# Editing a nanobody against a CsbD-like protein

A tyrosine sits where a helix gives way to a short loop in the target, a CsbD-like domain-containing protein from Sandaracinus amylolyticus. Around it lie a second tyrosine, a proline, a histidine and several charged side chains. All structures and binding effects described here are computed predictions, not measurements.

Target sequence: MTWDDIAARWRQLKGQVKTEFGKLDDDTFDAIGGDRERLVAALEEKYGYPKEHAVQRVDSWVSRLDLRSRPASATATT

Starting nanobody: QVQLQESGGGLVQTGGSLRLSCKASGRPFEDFAMAWSRQAPGKQREFVASIITFNGRTYYSGSVKGRFTVSRDNAKETVYLQMNDLKPEDSAVYYCAADESYQNPRNIDAYDYWGRGTQVTVSS

This is the structural model for those sequences.
Amino acid sequence: MTWDDIAARWRQLKGQVKTEFGKLDDDTFDAIGGDRERLVAALEEKYGYPKEHAVQRVDSWVSRLDLRSRPASATATT
Amino acid sequence: QVQLQESGGGLVQTGGSLRLSCKASGRPFEDFAMAWSRQAPGKQREFVASIITFNGRTYYSGSVKGRFTVSRDNAKETVYLQMNDLKPEDSAVYYCAADESYQNPRNIDAYDYWGRGTQVTVSS
């Protein structure tokens, strides 16, 4: 998934986000709004991670999300 | 899901040494602050030592400082507790714990994941 895809689906992803990042409260989830840099900043603040590790964890999550959330092959009728 | 498995407990004489190990699985090891706690019969669980796995920063209770050393091996996803100069009052079940936040390394109530424990008994 791209970050544009994540932003577009942010509310739908809430359960997966809360499972992955259990220390984020609802206000923080809403403030992130699917923005990668805001999620990185939230991990720095809520988890105490240095930026390097917060980035690693966010990118790792997106990689696993792509594996679990692959869109079904589209047989679009146009 | 995070799983923690302690090993290395046993019976040792006063003045002796033991090394405990805790293998972590289920999440990238560098996400964790890892801690050791202990509980003796009739006592409350107490903080012993902890380590931030990403940078290796360590914390100790006053009762074990200078005698115990916490360390990690990120390649093996394992934390160790080297216990030297053991005393009868060190006898307890030792528990490994993990938390996904680095912010409260000394506070055992902040740790979300716990192992089953390993018995350490120090004889006179």

Numbering runs sequentially along each chain. Each variant is built on the current lead, the best design so far.

## S to Y at position 101, Q to M at position 103

In the binder's CDR3, S101 lies against target K23 and Y47 and hydrogen-bonds to the Y47 backbone. Binder Q103 touches target Y47 and G48 and bonds to the E45 backbone. Together, the edits are predicted to weaken binding greatly. No reliable pose emerges, and neither edit can be singled out.

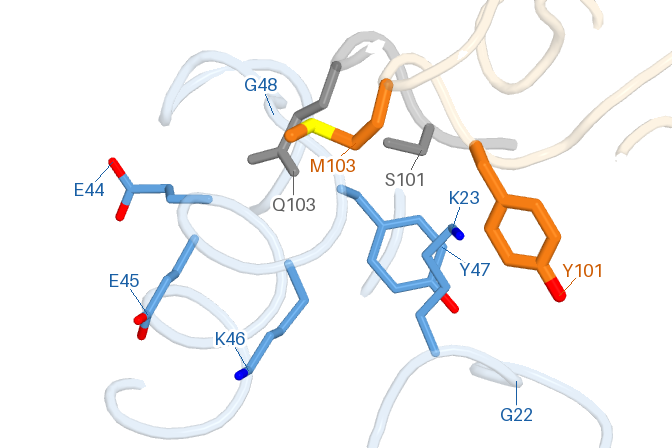
S to Y at position 101 and Q to M at position 103 near target K23, E45 and Y47, with old side chains gray, new ones orange and target residues blue. These views use one predicted model apiece and draw its polar contacts as dashes; the text follows the consensus of the predictions, so the two can differ.

## F to Q at position 54

F54, in CDR2, rests on target P50, E52 and H53. Glutamine is predicted to weaken binding. It only grazes P50 and H53, and binder E100 loses its packing against target Y47. This patch probably suits a broad ring better than a flexible amide.

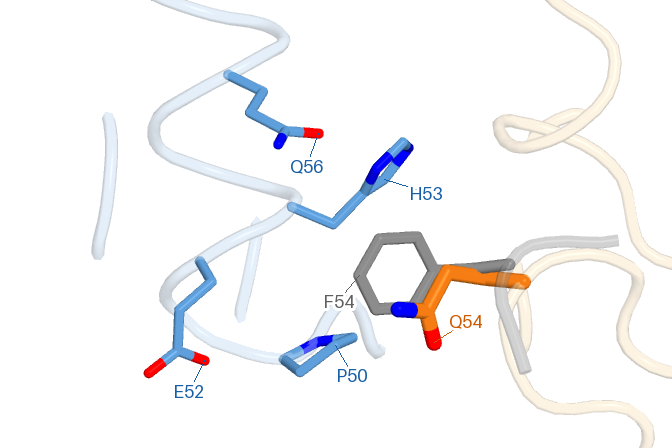
F to Q at position 54, beside target P50, E52 and H53.

## D to Y at position 31, E to Y at position 100

D31 in CDR1 and E100 in CDR3 each form a salt bridge with target R57 and a backbone hydrogen bond to target Y49. D31 also bonds to target H53, while E100 touches target Y47. Predicted binding weakens sharply, with no dependable pose. Lost charge pairing or added bulk could be responsible.

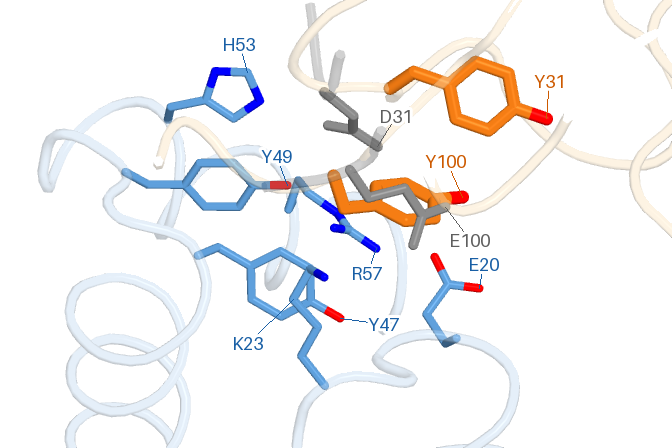
D to Y at position 31 and E to Y at position 100, near target Y49, H53 and R57.

## Y to E at position 102

Y102, in CDR3, shares a backbone hydrogen bond with target Y47 and lies across G48, Y49 and P50. Glutamate leaves predicted binding about unchanged and is not kept. It retains the backbone bond and Y49 contact and gains a hydrogen bond to target H53. That may offset the reduced packing and the loss of binder D31's hydrogen bonds.

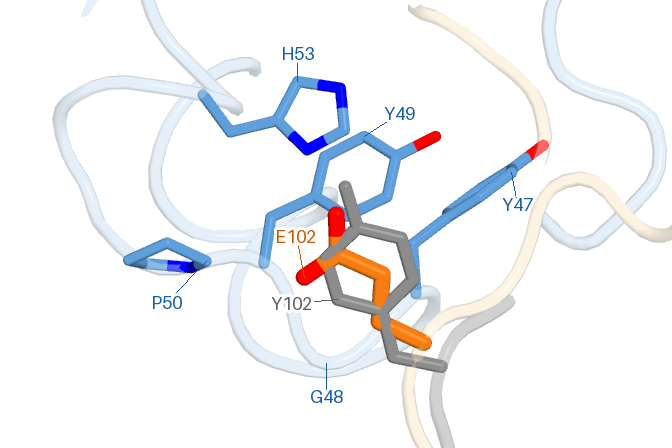
Y to E at position 102, with target Y47, Y49 and H53.

## Y to R at position 102

The same binder tyrosine, covering the target loop from G48 to P50, now becomes arginine. This is predicted to weaken binding severely. No trustworthy pose results, but the contrast with glutamate suggests that positive charge is unwelcome here.

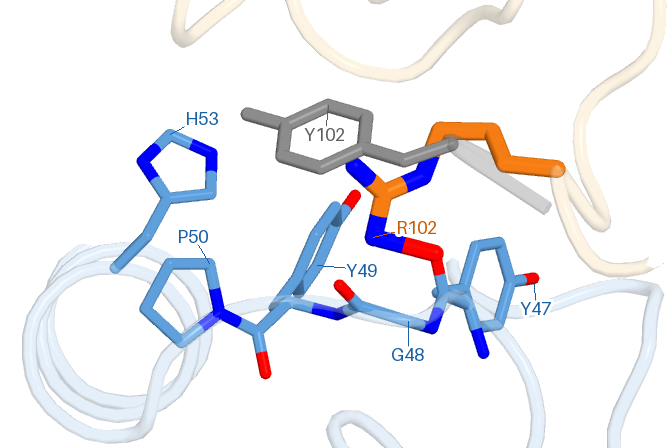
Y to R at position 102, with target G48, Y49 and P50.

## F to Y at position 54

This edit adds a hydroxyl to the binder ring that meets target P50, E52 and H53. It is predicted to strengthen binding, and the variant becomes the current lead. Y54 still rests on P50 and H53 and now hydrogen-bonds to E52. The gain likely comes from adding a polar group while preserving aromatic packing.

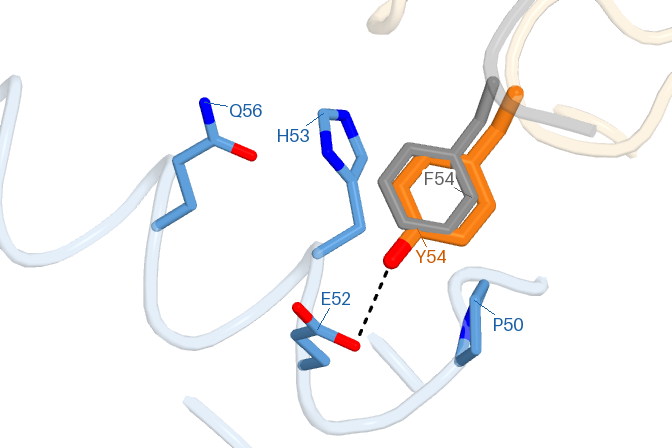
F to Y at position 54, beside target P50, E52 and H53.

## D to M at position 31, D to N at position 112

Binder D31 bonds to target Y49 and H53 and pairs with R57, while D112 in CDR3 pairs with target K23. The variant is predicted to weaken binding substantially. M31 lies against target Q56 and R57 without the hydrogen bonds, and N112 hardly reaches K23. The lost polar contacts probably matter, though each edit's share is unknown.

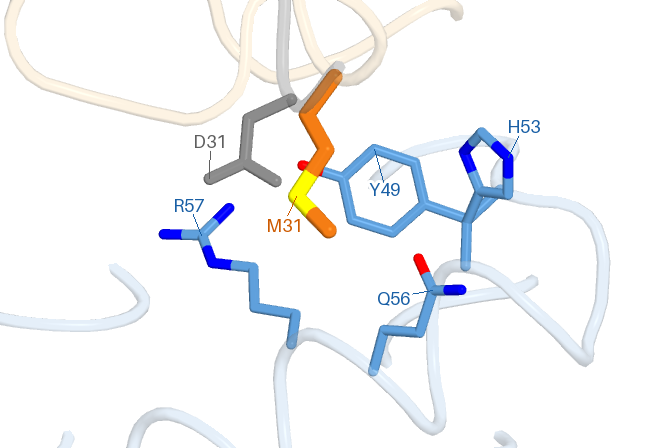
D to M at position 31, near target H53, Q56 and R57.

## S to I at position 101

Binder S101 nestles against target K23 and Y47, bonding to the latter's backbone. A large weakening of binding is predicted for isoleucine. It touches both residues but lacks the hydrogen bond, and its branched side chain may be too bulky for this spot.

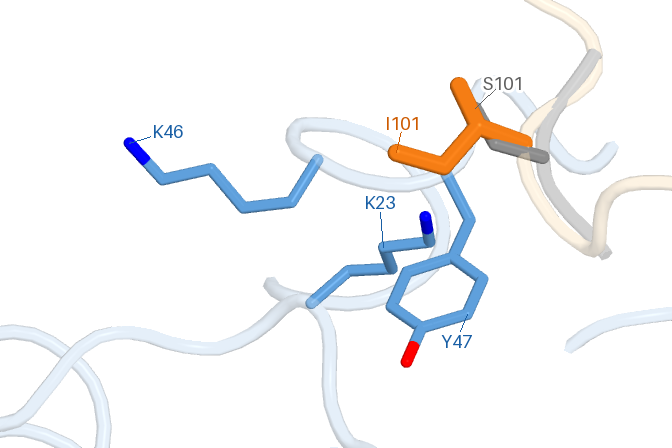
S to I at position 101, with target K23, K46 and Y47.

## E to L at position 100

Binder E100 contacts target Y47 and Y49 and forms a salt bridge with R57. Leucine is predicted to weaken binding. It keeps the Y47 packing and the backbone bond to Y49, and it leans on R57, but nonpolar contact apparently cannot replace the charge pair.

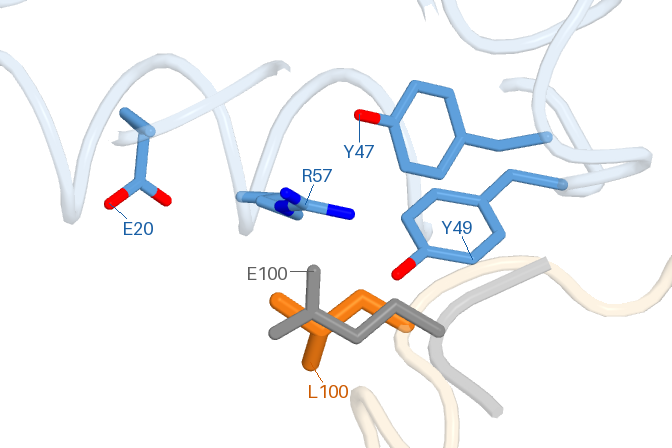
E to L at position 100, with target Y47, Y49 and R57.

## Y to R at position 54

The current lead's Y54 covers target P50 and H53 and bonds to E52. With arginine, predicted binding weakens greatly. Arginine could in principle pair with E52, yet no convincing pose appears, suggesting that a complementary charge does not make up for the ring.

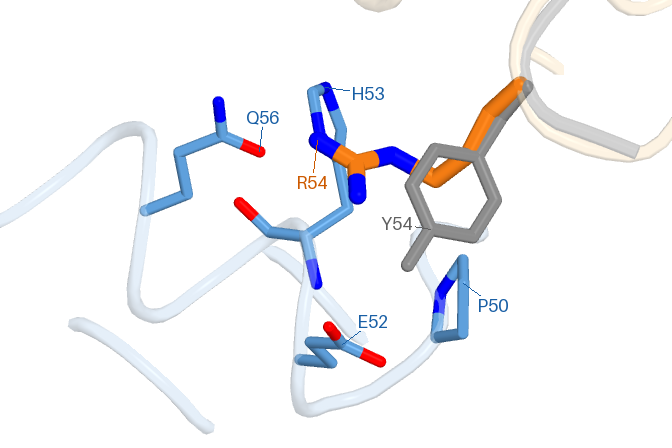
Y to R at position 54, laid onto the earlier design's pose near target P50, E52 and H53.

## D to R at position 99

D99, in CDR3, forms a salt bridge with target K23. Reversing its charge is predicted to weaken binding. R99 puts a positive group near the lysine, and binder E100 loses its backbone bond to target Y49. Repulsion in place of attraction is the likely cause.

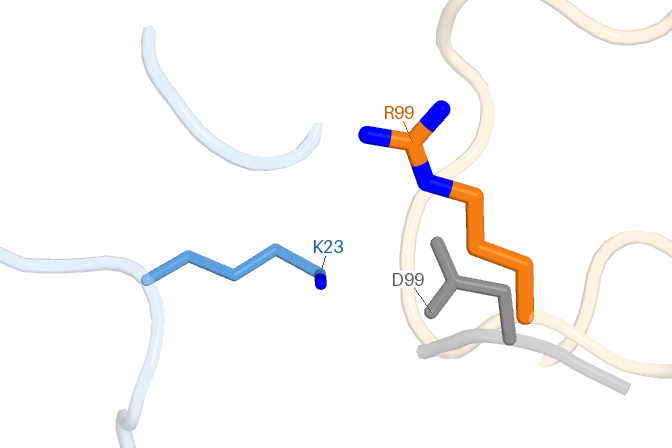
D to R at position 99, beside target K23.

## Y to I at position 102

Binder Y102 spans target G48, Y49 and P50 and bonds backbone to backbone with Y47. Isoleucine is predicted to weaken binding sharply. The backbone bond survives, but the P50 contact goes, as does binder Y54's bond to target E52. Isoleucine may offer neither tyrosine's reach nor glutamate's compensating hydrogen bond.

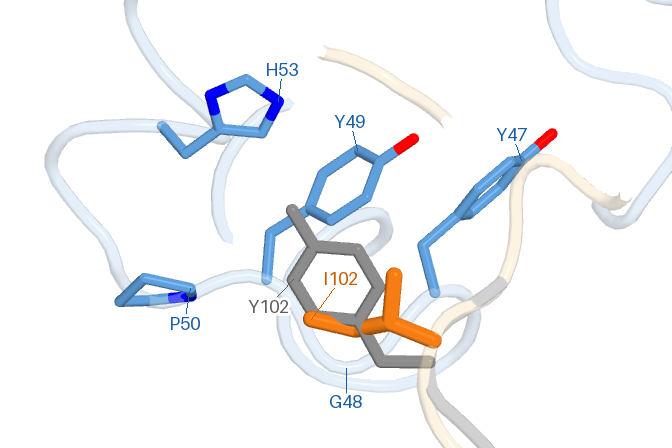
Y to I at position 102, with target Y47, Y49 and P50.

## S to Q at position 101, A to P at position 110

Binder S101 sits against target K23 and Y47, while A110, also in CDR3, merely brushes K23. The pair is predicted to weaken binding greatly and yields no reliable pose. Crowding at position 101 would fit the earlier variants, though proline could also distort the loop.

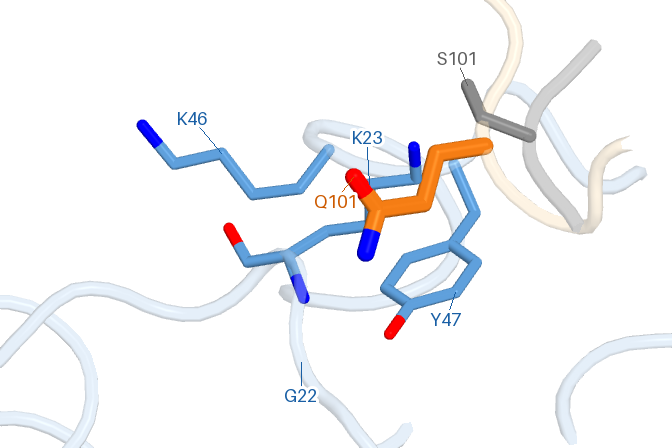
S to Q at position 101, laid onto the earlier design's pose near target K23 and Y47.

## A to L at position 110

Here binder A110, at the fringe of target K23, changes alone. Predicted binding holds roughly steady, and the current lead stays. Leucine also scarcely meets K23. Binder S101 loses its bond to the target Y47 backbone, hinting that serine's small size matters more than that bond.

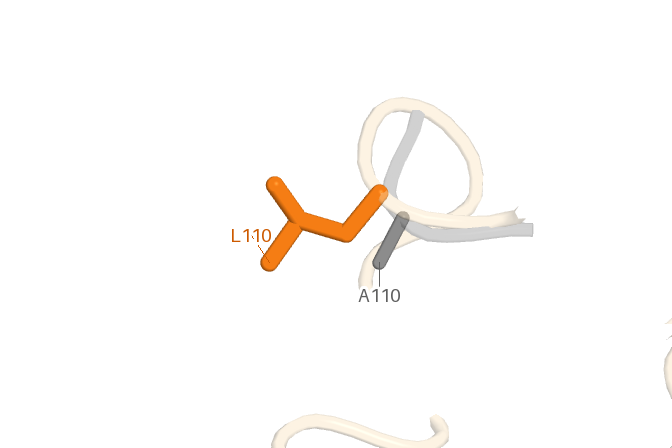
A to L at position 110, with no target residue close enough to draw.

## D to R at position 31

Binder D31 hydrogen-bonds to target Y49 and H53 and pairs with R57. Arginine is predicted to weaken binding severely. No dependable pose is found, plausibly because a long, positive side chain both crowds and repels R57.

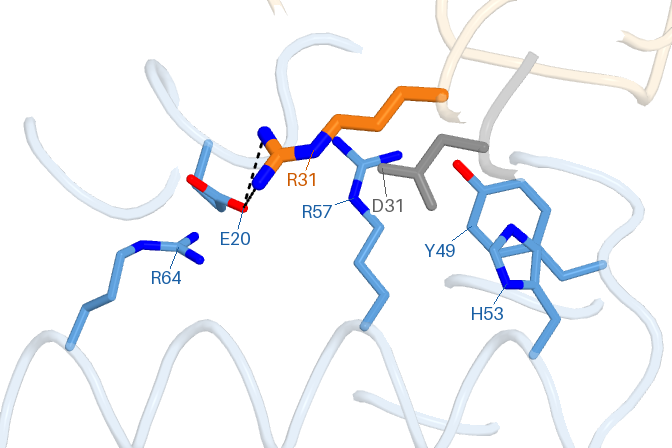
D to R at position 31, near target Y49, H53 and R57.

## Y to N at position 54

Binder Y54 offers its ring to target P50 and H53 and a hydrogen bond to E52. Predicted binding weakens with asparagine. It only skims P50 and H53, as glutamine does, again suggesting that polarity without a ring is insufficient.

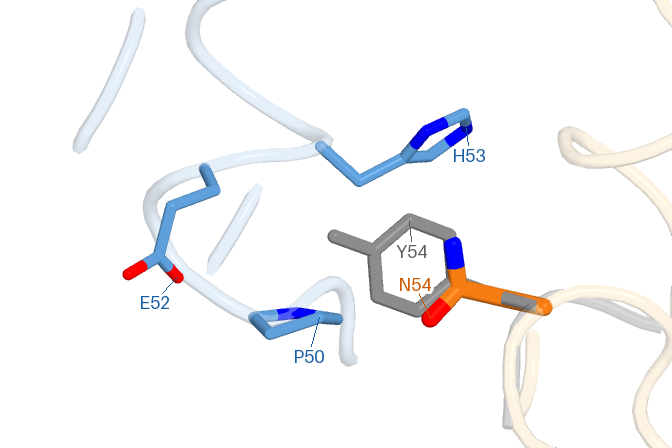
Y to N at position 54, beside target P50, E52 and H53.

## D to N at position 31, Q to K at position 103

Binder D31 engages target Y49, H53 and R57, while binder Q103 meets target E45, Y47 and G48. These edits are predicted to strengthen binding, and both enter the current lead.

N31 gives up the salt bridge but keeps both hydrogen bonds and its packing against R57. K103 retains glutamine's contacts and adds target K46. Elsewhere, binder Y102 gains packing and a hydrogen bond with target H53, binder R27 trades its salt bridge with target E20 for a bond to that residue's backbone, and binder Y54 loses its bond to target E52. The added contacts may outweigh the losses, but neither edit can take sole credit.

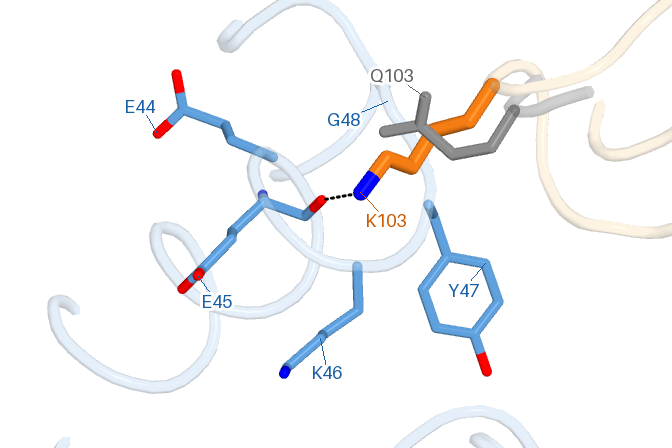
Q to K at position 103, with target E45, K46, Y47 and G48.

## The final design

The best design carries F to Y at position 54, D to N at position 31 and Q to K at position 103. Together they are predicted to strengthen binding greatly over the start, and the interface is modelled with confidence.

Final sequence: QVQLQESGGGLVQTGGSLRLSCKASGRPFENFAMAWSRQAPGKQREFVASIITYNGRTYYSGSVKGRFTVSRDNAKETVYLQMNDLKPEDSAVYYCAADESYKNPRNIDAYDYWGRGTQVTVSS

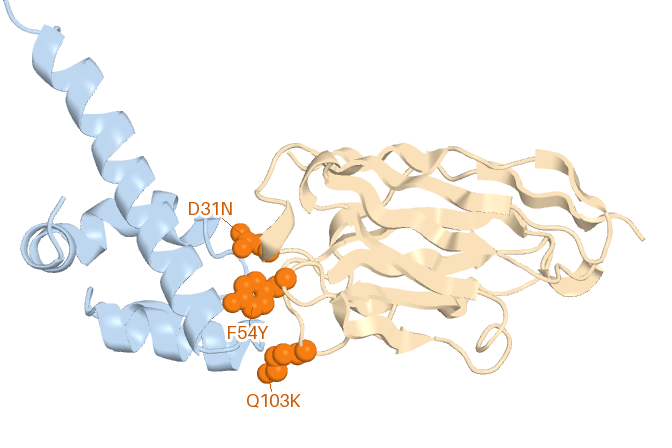
The final complex, with the target pale blue, the binder pale orange and side chains that differ from the start as orange spheres.

## What this target wants from a binder

The predictions favor a CDR3 that fits closely around target Y47 and the adjoining loop. That means a small serine at binder position 101 and tyrosine at 102, where glutamate is also tolerated. Acidic side chains suit position 99, facing target K23, and position 100, facing target R57. Binder D112 also pairs with K23, though it is never edited alone.

In CDR2, position 54 does best with an aromatic ring against target P50 and H53, preferably tyrosine. In CDR1, position 31 appears to need a compact side chain that hydrogen-bonds to H53. Its charge seems dispensable, at least when asparagine comes with lysine at 103.

The predictions disfavor bulk at 101, leucine at 100, isoleucine at 102, amides at 54, and arginine at 31, 54, 99 or 102.